Mutating a nanobody against the raffinose operon repressor

The target is the raffinose operon repressor of Enterobacteriaceae, possibly a single domain of it: MFPVRPAPLNNTVFLEMVGEISHELARYEIDLLLIADDEQADKHGYMRMVQSRRVDALIVAHTLDDDPRLTQLLSSGFPFLALGRSRLPQPYAWFDFDNYAGTYRATRHLISQGHRRIALLGENNSQAFIIQRRNGYLDALREAGLSDSWLRSVSPTRRGGYQATLELLRLPEPPTAIVTDCNTHGDGAAMALSQLGRLTGDSRVSLVVYDGLPQDSIIDTPVAAVVQSTRQGVGRQIAEMVRRLIAGDDLSSLQVLWQPEFIPGETA

The starting nanobody, numbered sequentially rather than by an antibody scheme: QLQLVESGGGLVQAGGSLRLSCTASGSTGDMGWFRQGPGKEREFVAYIYRSDGKTYYADSVKGRFTISRDNAKNTLYLQMNSLKSEDTAVYYCAANSRESGGRLVWGKGTRVTVSS

Co-folded model of the target and the binder:
């Protein structure tokens, strides 16, 4: 069972992962049920299905840094797989990409190219991966003795990324490089830079986009990216972990961390 | 069907020590201790992996409690030192089992009361 909220369903990267998981689970004769995770629901819907034993396990995505859903599931003893790590003292099954390493390496790459004024366009919320991506950026700057004055908290929209990029470039000391924590911020930033003639070439503002540009982007430039799904097998890995979780395998073998890849493209 | 039986609970004064035992009727995976205090939700205490014996503890018990297992006796232990009144609870043994489809199997619990 996979509780989902409407906002993640608008993200093509997330939907592709869900489809791949469903496809791979079919090999084990395991069905993937998508259910509404409505915060306004008064019925505690997914916990009722847990208690009724109508499903064998849960997949929990978009984990919070201190996620009460995981705490509740742990105290019940019901099997679940977290897609993303939360800060909990108790061990549990999880799969994650190293979000911290992704932005840390991207920011270190930009520093190695001589950038000293580096921006982050990111969300400001309690989701664990958002916090981990912010910390990777901040730690890379701190270790190099550089200022974090160009950190911006923006809504996860193309318009938000576009506007924030224009505002940054109007500063008296504008950033020479921009990292975005998601592909929608990155698409907005890329459009702003493209319209200014600053996306590529000798006059560029370097741009690194987490997850790369969306498939429906009108920007043709190969942007620098931190990628999580360039290798086939994410859905196979998750499906195998779900199968082993239901089989009662030990938790010590159900904690998997994959490293993201950095692709320099033409913008970094 | 896997069964877990706890023992070793009792009344103890603050600052004292107590050792809990949990005997399993069959093969177990990872094992742990949970507790439920008066009027509270069940909470995590300690966990130990079968494969390598790695241990985990709730912050409230770190440095005071020690989890261990004896695979030959199919028995889990919890050594509780420097007991506080906040440690008063029913203590439950839990184990992962292949027969349970990844659900934790629970014992019936053993009561620990810490008097001031």
């Amino acid at each position: 069972m996979f509780p989902v909220r409407p906002a993640p369903l608008n993200n093509t990267v997330f939907l592709e992962m869900v489809g791949e998981i469903s496809h791979e689970l079919a090999r084990y004769e395991i069905d993937l049920l998508l259910i509404a995770d409505d915060e306004q629901a008064d019925k505690h819907g997914y916990m009722r299905m847990v208690q009724s034993r109508r499903v064998d396990a849960l997949i929990v995505a978009h984990t919070l840094d201190d996620d009460p859903r995981l705490t509740q599931l742990l105290s019940s003893g019901f099997p679940f797989l977290a897609l993303g790590r939360s800060r909990l003292p108790q061990p549990y099954a999880w799969f994650d990409f190293d979000n911290y390493a992704g932005t840390y390496r991207a920011t270190r790459h930009l520093i190695s190219q001589g950038h000293r004024r580096i921006a982050l366009l990111g969300e400001n919320n309690s989701q664990a991966f958002i916090i981990q991506r912010r910390n990777g950026y901040l730690d890379a700057l701190r270790e190099a003795g550089l200022s974090d004055s160009w950190l911006r908290s923006v809504s996860p929209t193309r318009r938000g990324g576009y506007q924030a990029t224009l505002e940054l470039l109007r500063l008296p000391e504008p950033p020479t490089a921009i990292v975005t924590d998601c592909n929608t911020h990155g698409d907005g930033a890329a459009m702003a830079l493209s319209q200014l003639g600053r996306l590529t070439g000798d006059s560029r503002v370097s741009l690194v986009v987490y997850d790369g540009l969306p498939q429906d982007s009108i920007i043709d430039t190969p942007v620098a990216a931190v990628v999580q799904s360039t290798r086939q097998g994410v859905g196979r890995q998750i499906a195998e972990m779900v199968r082993r979780l239901i089989a009662g395998d030990d938790l010590s073998s159900l904690q998997v961390l994959w490293q993201p890849e950095f692709i320099p493209g033409e913008t970094a | 069907q896997l069964q877990l039986v706890e023992s070793g609970g009792g009344l103890v004064q603050a600052g004292g020590s107590l050792r809990l035992s949990c005997t399993a009727s069959g093969s177990t995976g990872d094992m742990g201790w949970f507790r439920q205090g008066p009027g509270k939700e069940r909470e995590f205490v300690a966990y130990i992996y079968r494969s390598d014996g790695k241990t985990y503890y709730a912050d409230s018990v770190k440095g005071r409690f020690t989890i261990s297992r004896d695979n030959a006796k199919n028995t889990l232990y919890l050594q509780m030192n420097s007991l506080k009144s906040e440690d008063t609870a029913v203590y439950y043994c839990a184990a992962n089992s292949r027969e349970s489809g990844g659900r934790l199997v629970w014992g019936k619990g053993t009561r620990v009361t810490v008097s001031s």

All structures and binding effects described here are computed, not measured.

The first variant changes the nanobody's arginine 50 to histidine and glycine 102 to aspartate. It is predicted to bind far worse than the starting design, which remains the reference. Arg50 only brushes the target's Asp250, while Gly102 lies beside the target's Pro79, Leu245 and Ile246. A carboxylate may be unwelcome among those nonpolar side chains, but the variant has no reliable pose to confirm this.

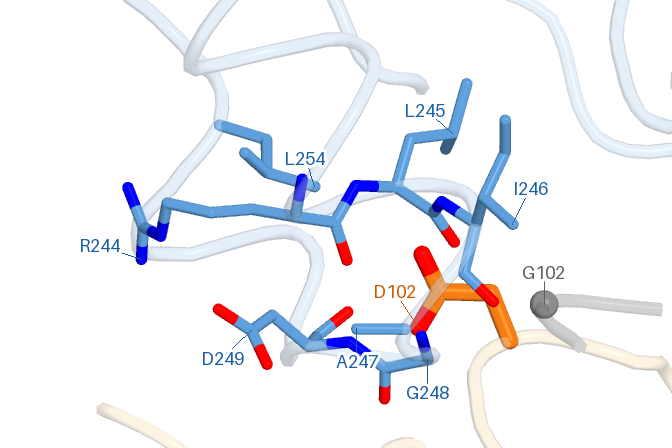
Glycine 102 to aspartate on the reference pose, with the old residue gray, the new one orange and target residues, including Leu245 and Ile246, blue. These views use one predicted model apiece and draw its polar contacts as dashes; the discussion ignores those that don't recur across predictions.

Serine 51 to asparagine, with arginine 98 to glutamine, is far inferior by the score. In the reference, Ser51 hydrogen-bonds to the target's Ser252, and Arg98 rests on the target's Gly248 and forms a salt bridge with its Asp249. Neutral glutamine cannot keep that bridge, which may help explain why no convincing complex emerges.

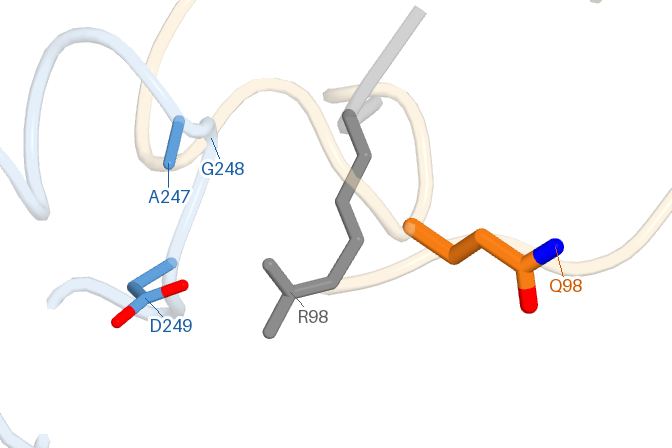
Arginine 98 to glutamine on the reference pose, beside target Ala247, Gly248 and Asp249.

The next variant takes asparagine 96 to glycine and glycine 102 to tyrosine. Predicted binding is much worse, and the placement becomes uncertain. Glycine has no side chain to replace the hydrogen bonds from Asn96 to the target's backbone at Gly248 and Asp249, and tyrosine may be too bulky for the space around Gly102.

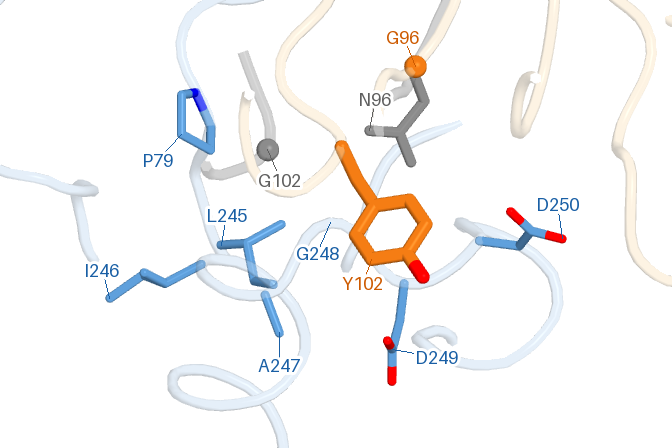
Asparagine 96 to glycine and glycine 102 to tyrosine on the reference pose, near target Pro79, Ile246 and Asp249.

With glycine 101 to valine and arginine 103 to aspartate, the nanobody is predicted to bind far worse. Arg103 sits near the target's Arg53, so reversing its charge might seem helpful. However, it also lies against the target's Arg53, Phe78 and Pro79 and hydrogen-bonds to its Val55 backbone, contacts a short aspartate is unlikely to keep. Valine also adds bulk where Gly101 grazes the target. With no dependable pose, either mutation could be responsible.

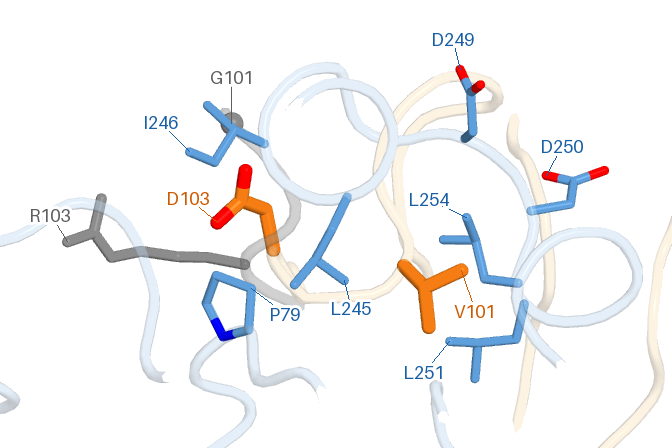
Glycine 101 to valine and arginine 103 to aspartate on the reference pose, with target Pro79, Leu245 and Ile246.

Pairing serine 51 to glycine with asparagine 96 to leucine gives a variant that is far inferior by the score and cannot be placed reliably. Both mutations remove hydrogen-bonding groups, one facing the target's Ser252 and the other its backbone at Gly248 and Asp249, which plausibly leaves those sites without partners.

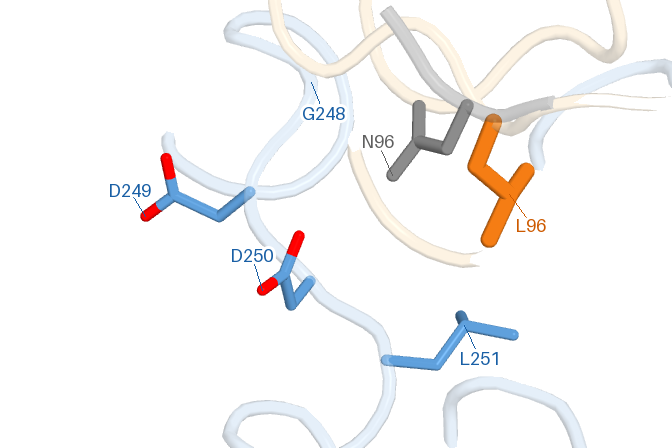
Asparagine 96 to leucine on the reference pose, beside target Gly248 through Leu251.

Tyrosine 56 to phenylalanine, together with glycine 102 to proline, is predicted to bind better. Phe56 keeps a ring against the target's Pro91, and Pro102 settles onto the target's Pro79 and Ile246, which glycine only skimmed. These nonpolar contacts may outweigh losses elsewhere: the nanobody's Asp30 no longer rests on target Asp250 or bonds to the backbone of target Leu251, and its Asn96 loses the bond to target Gly248. Neither mutation can be credited alone, and both carry into the new reference.

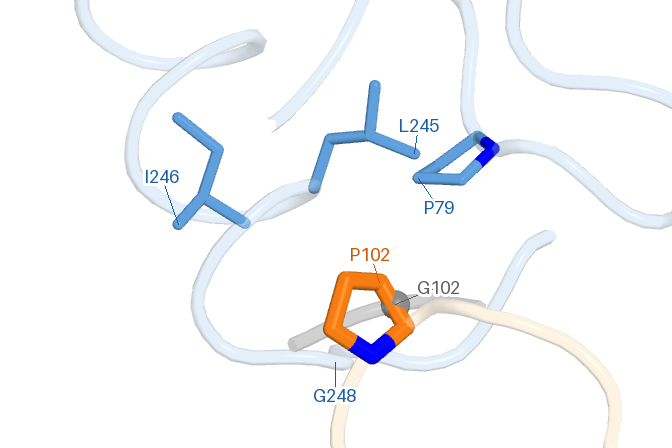
Glycine 102 to proline, with target Pro79, Leu245, Ile246 and Gly248.

Tyrosine 49 to phenylalanine comes next, with phenylalanine 56 back to tyrosine. The variant is far inferior by the score and has no trustworthy pose. Tyr49 lies against the target's Pro91 and Ser252 and hydrogen-bonds to its Gln255. Losing the hydroxyl probably costs that bond, though the reversion at 56 may contribute.

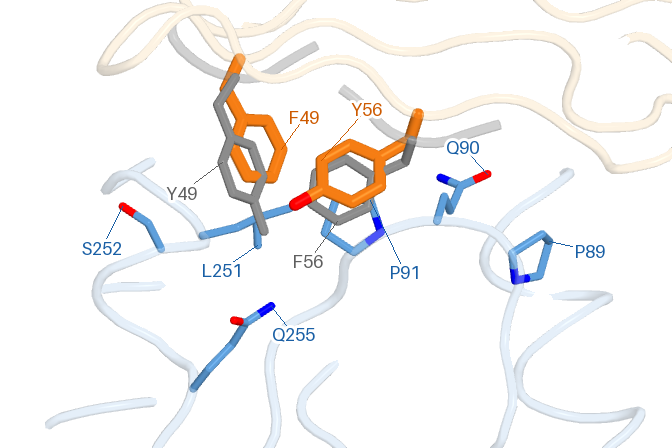
Tyrosine 49 to phenylalanine and phenylalanine 56 to tyrosine, around target Pro91, Ser252 and Gln255.

Changing tyrosine 49 to tryptophan, again with phenylalanine 56 to tyrosine, also makes predicted binding far worse. Tryptophan can donate a hydrogen bond, but from a different position on a larger ring, so it may not reach the target's Gln255. The modelled complex is too uncertain to tell.

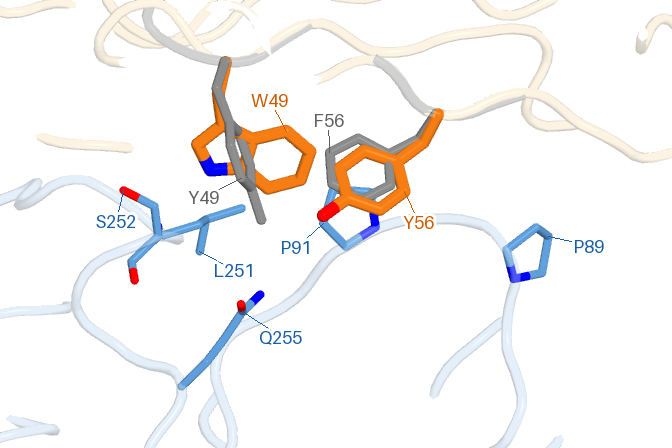
Tyrosine 49 to tryptophan and phenylalanine 56 to tyrosine on the reference pose, near target Pro91 and Gln255.

A variant with phenylalanine 56 to leucine and arginine 103 to glycine is far inferior by the score, with no clear binding position. Leucine offers the target's Pro91 no flat ring. Glycine removes the like charge near the target's Arg53, but also the long side chain lying across its Phe78 and Pro79, and that packing may matter more than the repulsion.

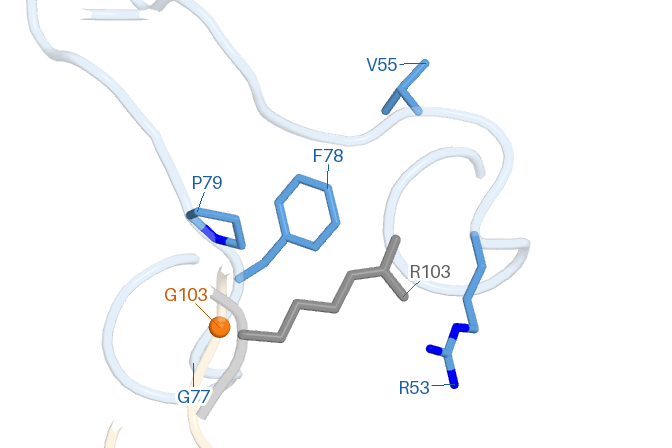
Arginine 103 to glycine on the reference pose, with target Arg53, Phe78 and Pro79.

When tyrosine 47 to methionine joins phenylalanine 56 to tryptophan, the nanobody is predicted to bind much worse. Both original rings touch the target's Pro91, and Tyr47 also reaches its Leu251. The replacements are still hydrophobic, so shape may be what counts here, although there is no reliable structure to inspect.

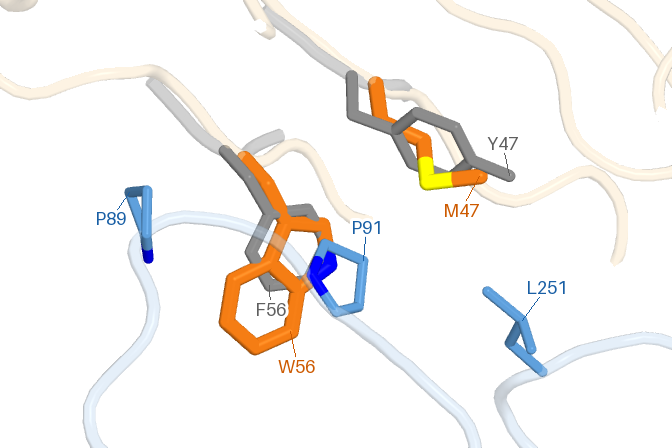
Tyrosine 47 to methionine and phenylalanine 56 to tryptophan, beside target Pro89, Pro91 and Leu251.

Tyrosine 49 to asparagine plus phenylalanine 56 to asparagine is far inferior by the score and leaves the pose unresolved. Aromatic faces stack well against proline, and two short polar amides would probably leave the target's Pro91 poorly covered.

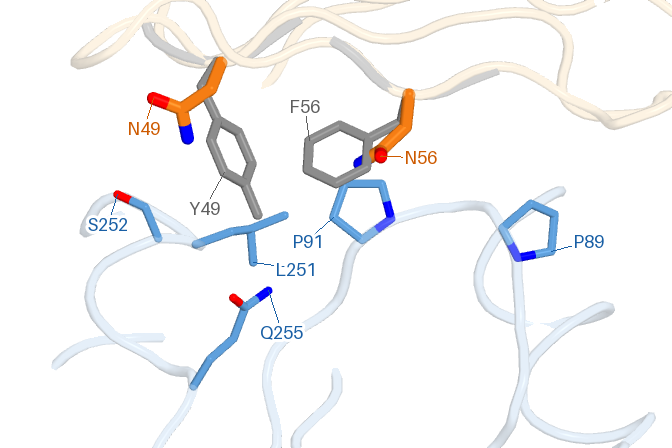
Tyrosine 49 and phenylalanine 56 each to asparagine on the reference pose, near target Pro91 and Gln255.

Mutating serine 51 to asparagine and proline 102 to leucine yields much worse predicted binding and no credible pose. Asparagine may be too long to reproduce serine's hydrogen bond to the target's Ser252. Leucine is bulkier than proline and frees the backbone, so it may fit less well against the target's Pro79 and Ile246.

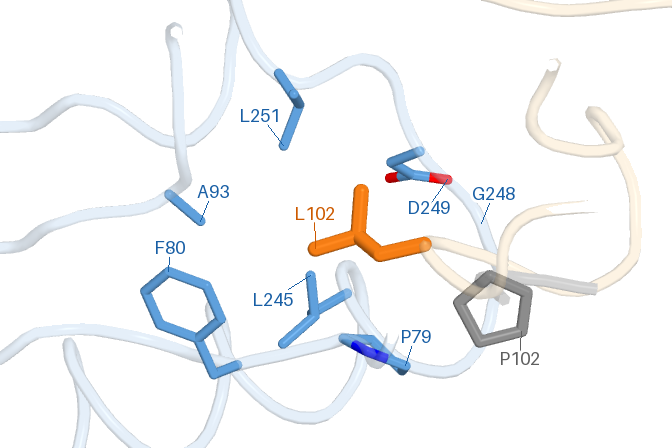
Proline 102 to leucine on the reference pose, with target Pro79, Leu245 and Gly248.

The combination of serine 100 to tyrosine and leucine 104 to lysine is far inferior by the score. Ser100 has no lasting contact, while Leu104 rests on the target's Gly77 and shares a backbone hydrogen bond with it. Lysine could in principle keep that bond, and the new pose is uncertain, so the contacts do not readily explain the loss.

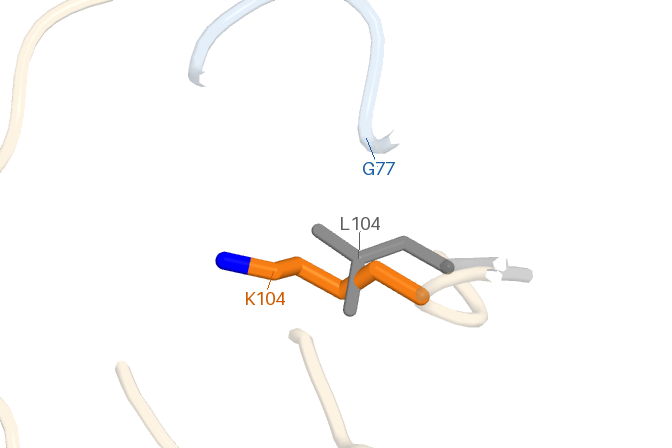
Leucine 104 to lysine, beside target Gly77.

Next come asparagine 96 to arginine and proline 102 back to glycine. This variant is predicted to bind better and becomes the reference. Asn96 had no persistent contact in the previous reference, whereas the longer Arg96 hydrogen-bonds to the target's Asp249 backbone and lies against its Leu251. Gly102 again only skims the surface. The nanobody's Arg98 gains a bond to the backbone of target Ala247, and its Arg103 loses the one to target Val55. Arginine's reach is a plausible source of the gain, but neither mutation is tested alone on that reference.

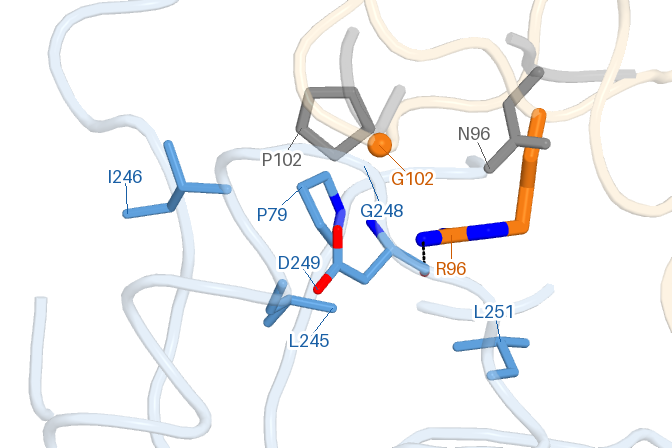
Asparagine 96 to arginine and proline 102 to glycine, with target Pro79, Ile246, Asp249 and Leu251.

Tyrosine 49 to phenylalanine, now with arginine 50 to tryptophan, is far inferior by the score. The nanobody adopts a different pose, in which Phe49 meets the target's Pro222 and Gly265 instead of its Pro91, Ser252 and Gln255. Position 50 makes no stable contact before or after. The missing hydroxyl is again a suspect, though tryptophan could act indirectly.

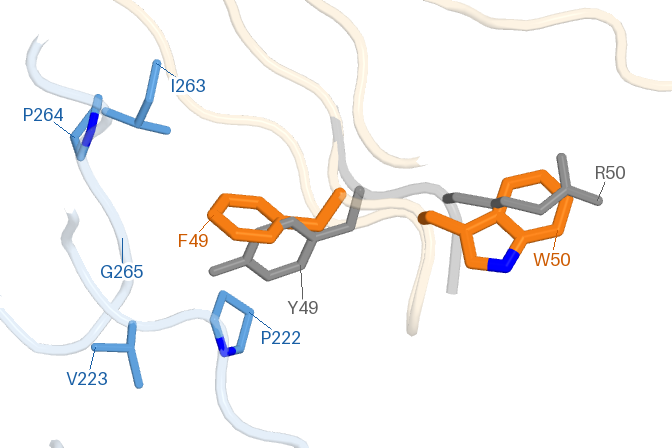
Tyrosine 49 to phenylalanine and arginine 50 to tryptophan, with the reference laid onto the variant's pose near target Pro222 and Gly265.

With tyrosine 47 to phenylalanine and phenylalanine 56 to tyrosine, the variant is predicted to bind far worse. Both rings still touch the target's Pro91, and Phe47 still reaches its Leu251. The nanobody even gains contacts, from Asp30 and Tyr49 to target Leu251 and from Arg50 to target Asp250. The contacts do not account for this outcome.

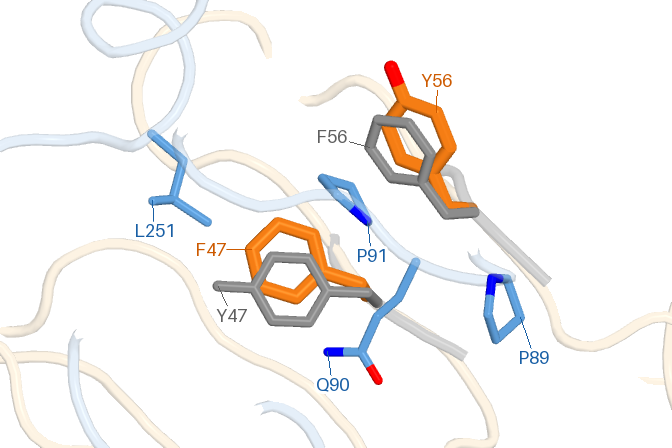
Tyrosine 47 to phenylalanine and phenylalanine 56 to tyrosine, around target Pro91 and Leu251.

Tyrosine 49 to arginine, paired with arginine 98 to serine, is far inferior by the score, so the reference stays as it is. Arginine lacks the ring that Tyr49 sets against the target's Pro91 and Ser252, and it may not reproduce the hydrogen bond to target Gln255. Short, neutral serine cannot keep the salt bridge from Arg98 to target Asp249, and it probably also falls short of target Ala247 and Gly248. The variant cannot be placed with confidence, and either mutation could account for the drop.

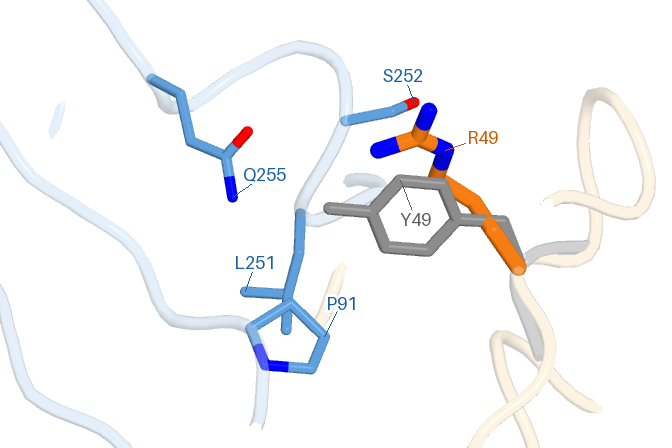
Tyrosine 49 to arginine on the reference pose, with target Pro91, Leu251, Ser252 and Gln255.

The best design overall carries tyrosine 56 to phenylalanine and asparagine 96 to arginine. Its interface is modelled with confidence, and it is predicted to bind far better than the start: QLQLVESGGGLVQAGGSLRLSCTASGSTGDMGWFRQGPGKEREFVAYIYRSDGKTFYADSVKGRFTISRDNAKNTLYLQMNSLKSEDTAVYYCAARSRESGGRLVWGKGTRVTVSS

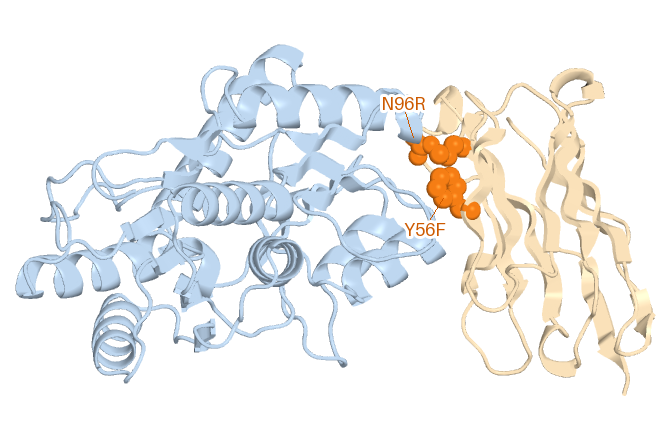
The whole complex, with the target pale blue, the nanobody pale orange and its Phe56 and Arg96 side chains as orange spheres.

Against this target, the predictions favor aromatic rings around its Pro91, supplied by the nanobody's Tyr47, Tyr49 and Phe56, with Tyr49 also hydrogen-bonding to target Gln255. Nearby, the nanobody's Phe34 and Phe44, never varied, cover target Gln90, and its small polar Ser51 bonds to target Ser252. Long, positive side chains at nanobody positions 96 and 98 appear to suit the acidic loop around target Asp249. The nanobody's Arg103 and Leu104 hold the target's stretch from Gly77 to Pro79, with glycine or proline accepted at nanobody position 102.

The predictions disfavor variants that replace the nanobody's Tyr47, Tyr49 or Ser51, remove the charge at 98, put a bulky or acidic residue at 102, or shorten Arg103, despite its like-charged neighbor on the target. Because the mutations come in pairs, each of these preferences is an inference from combined changes.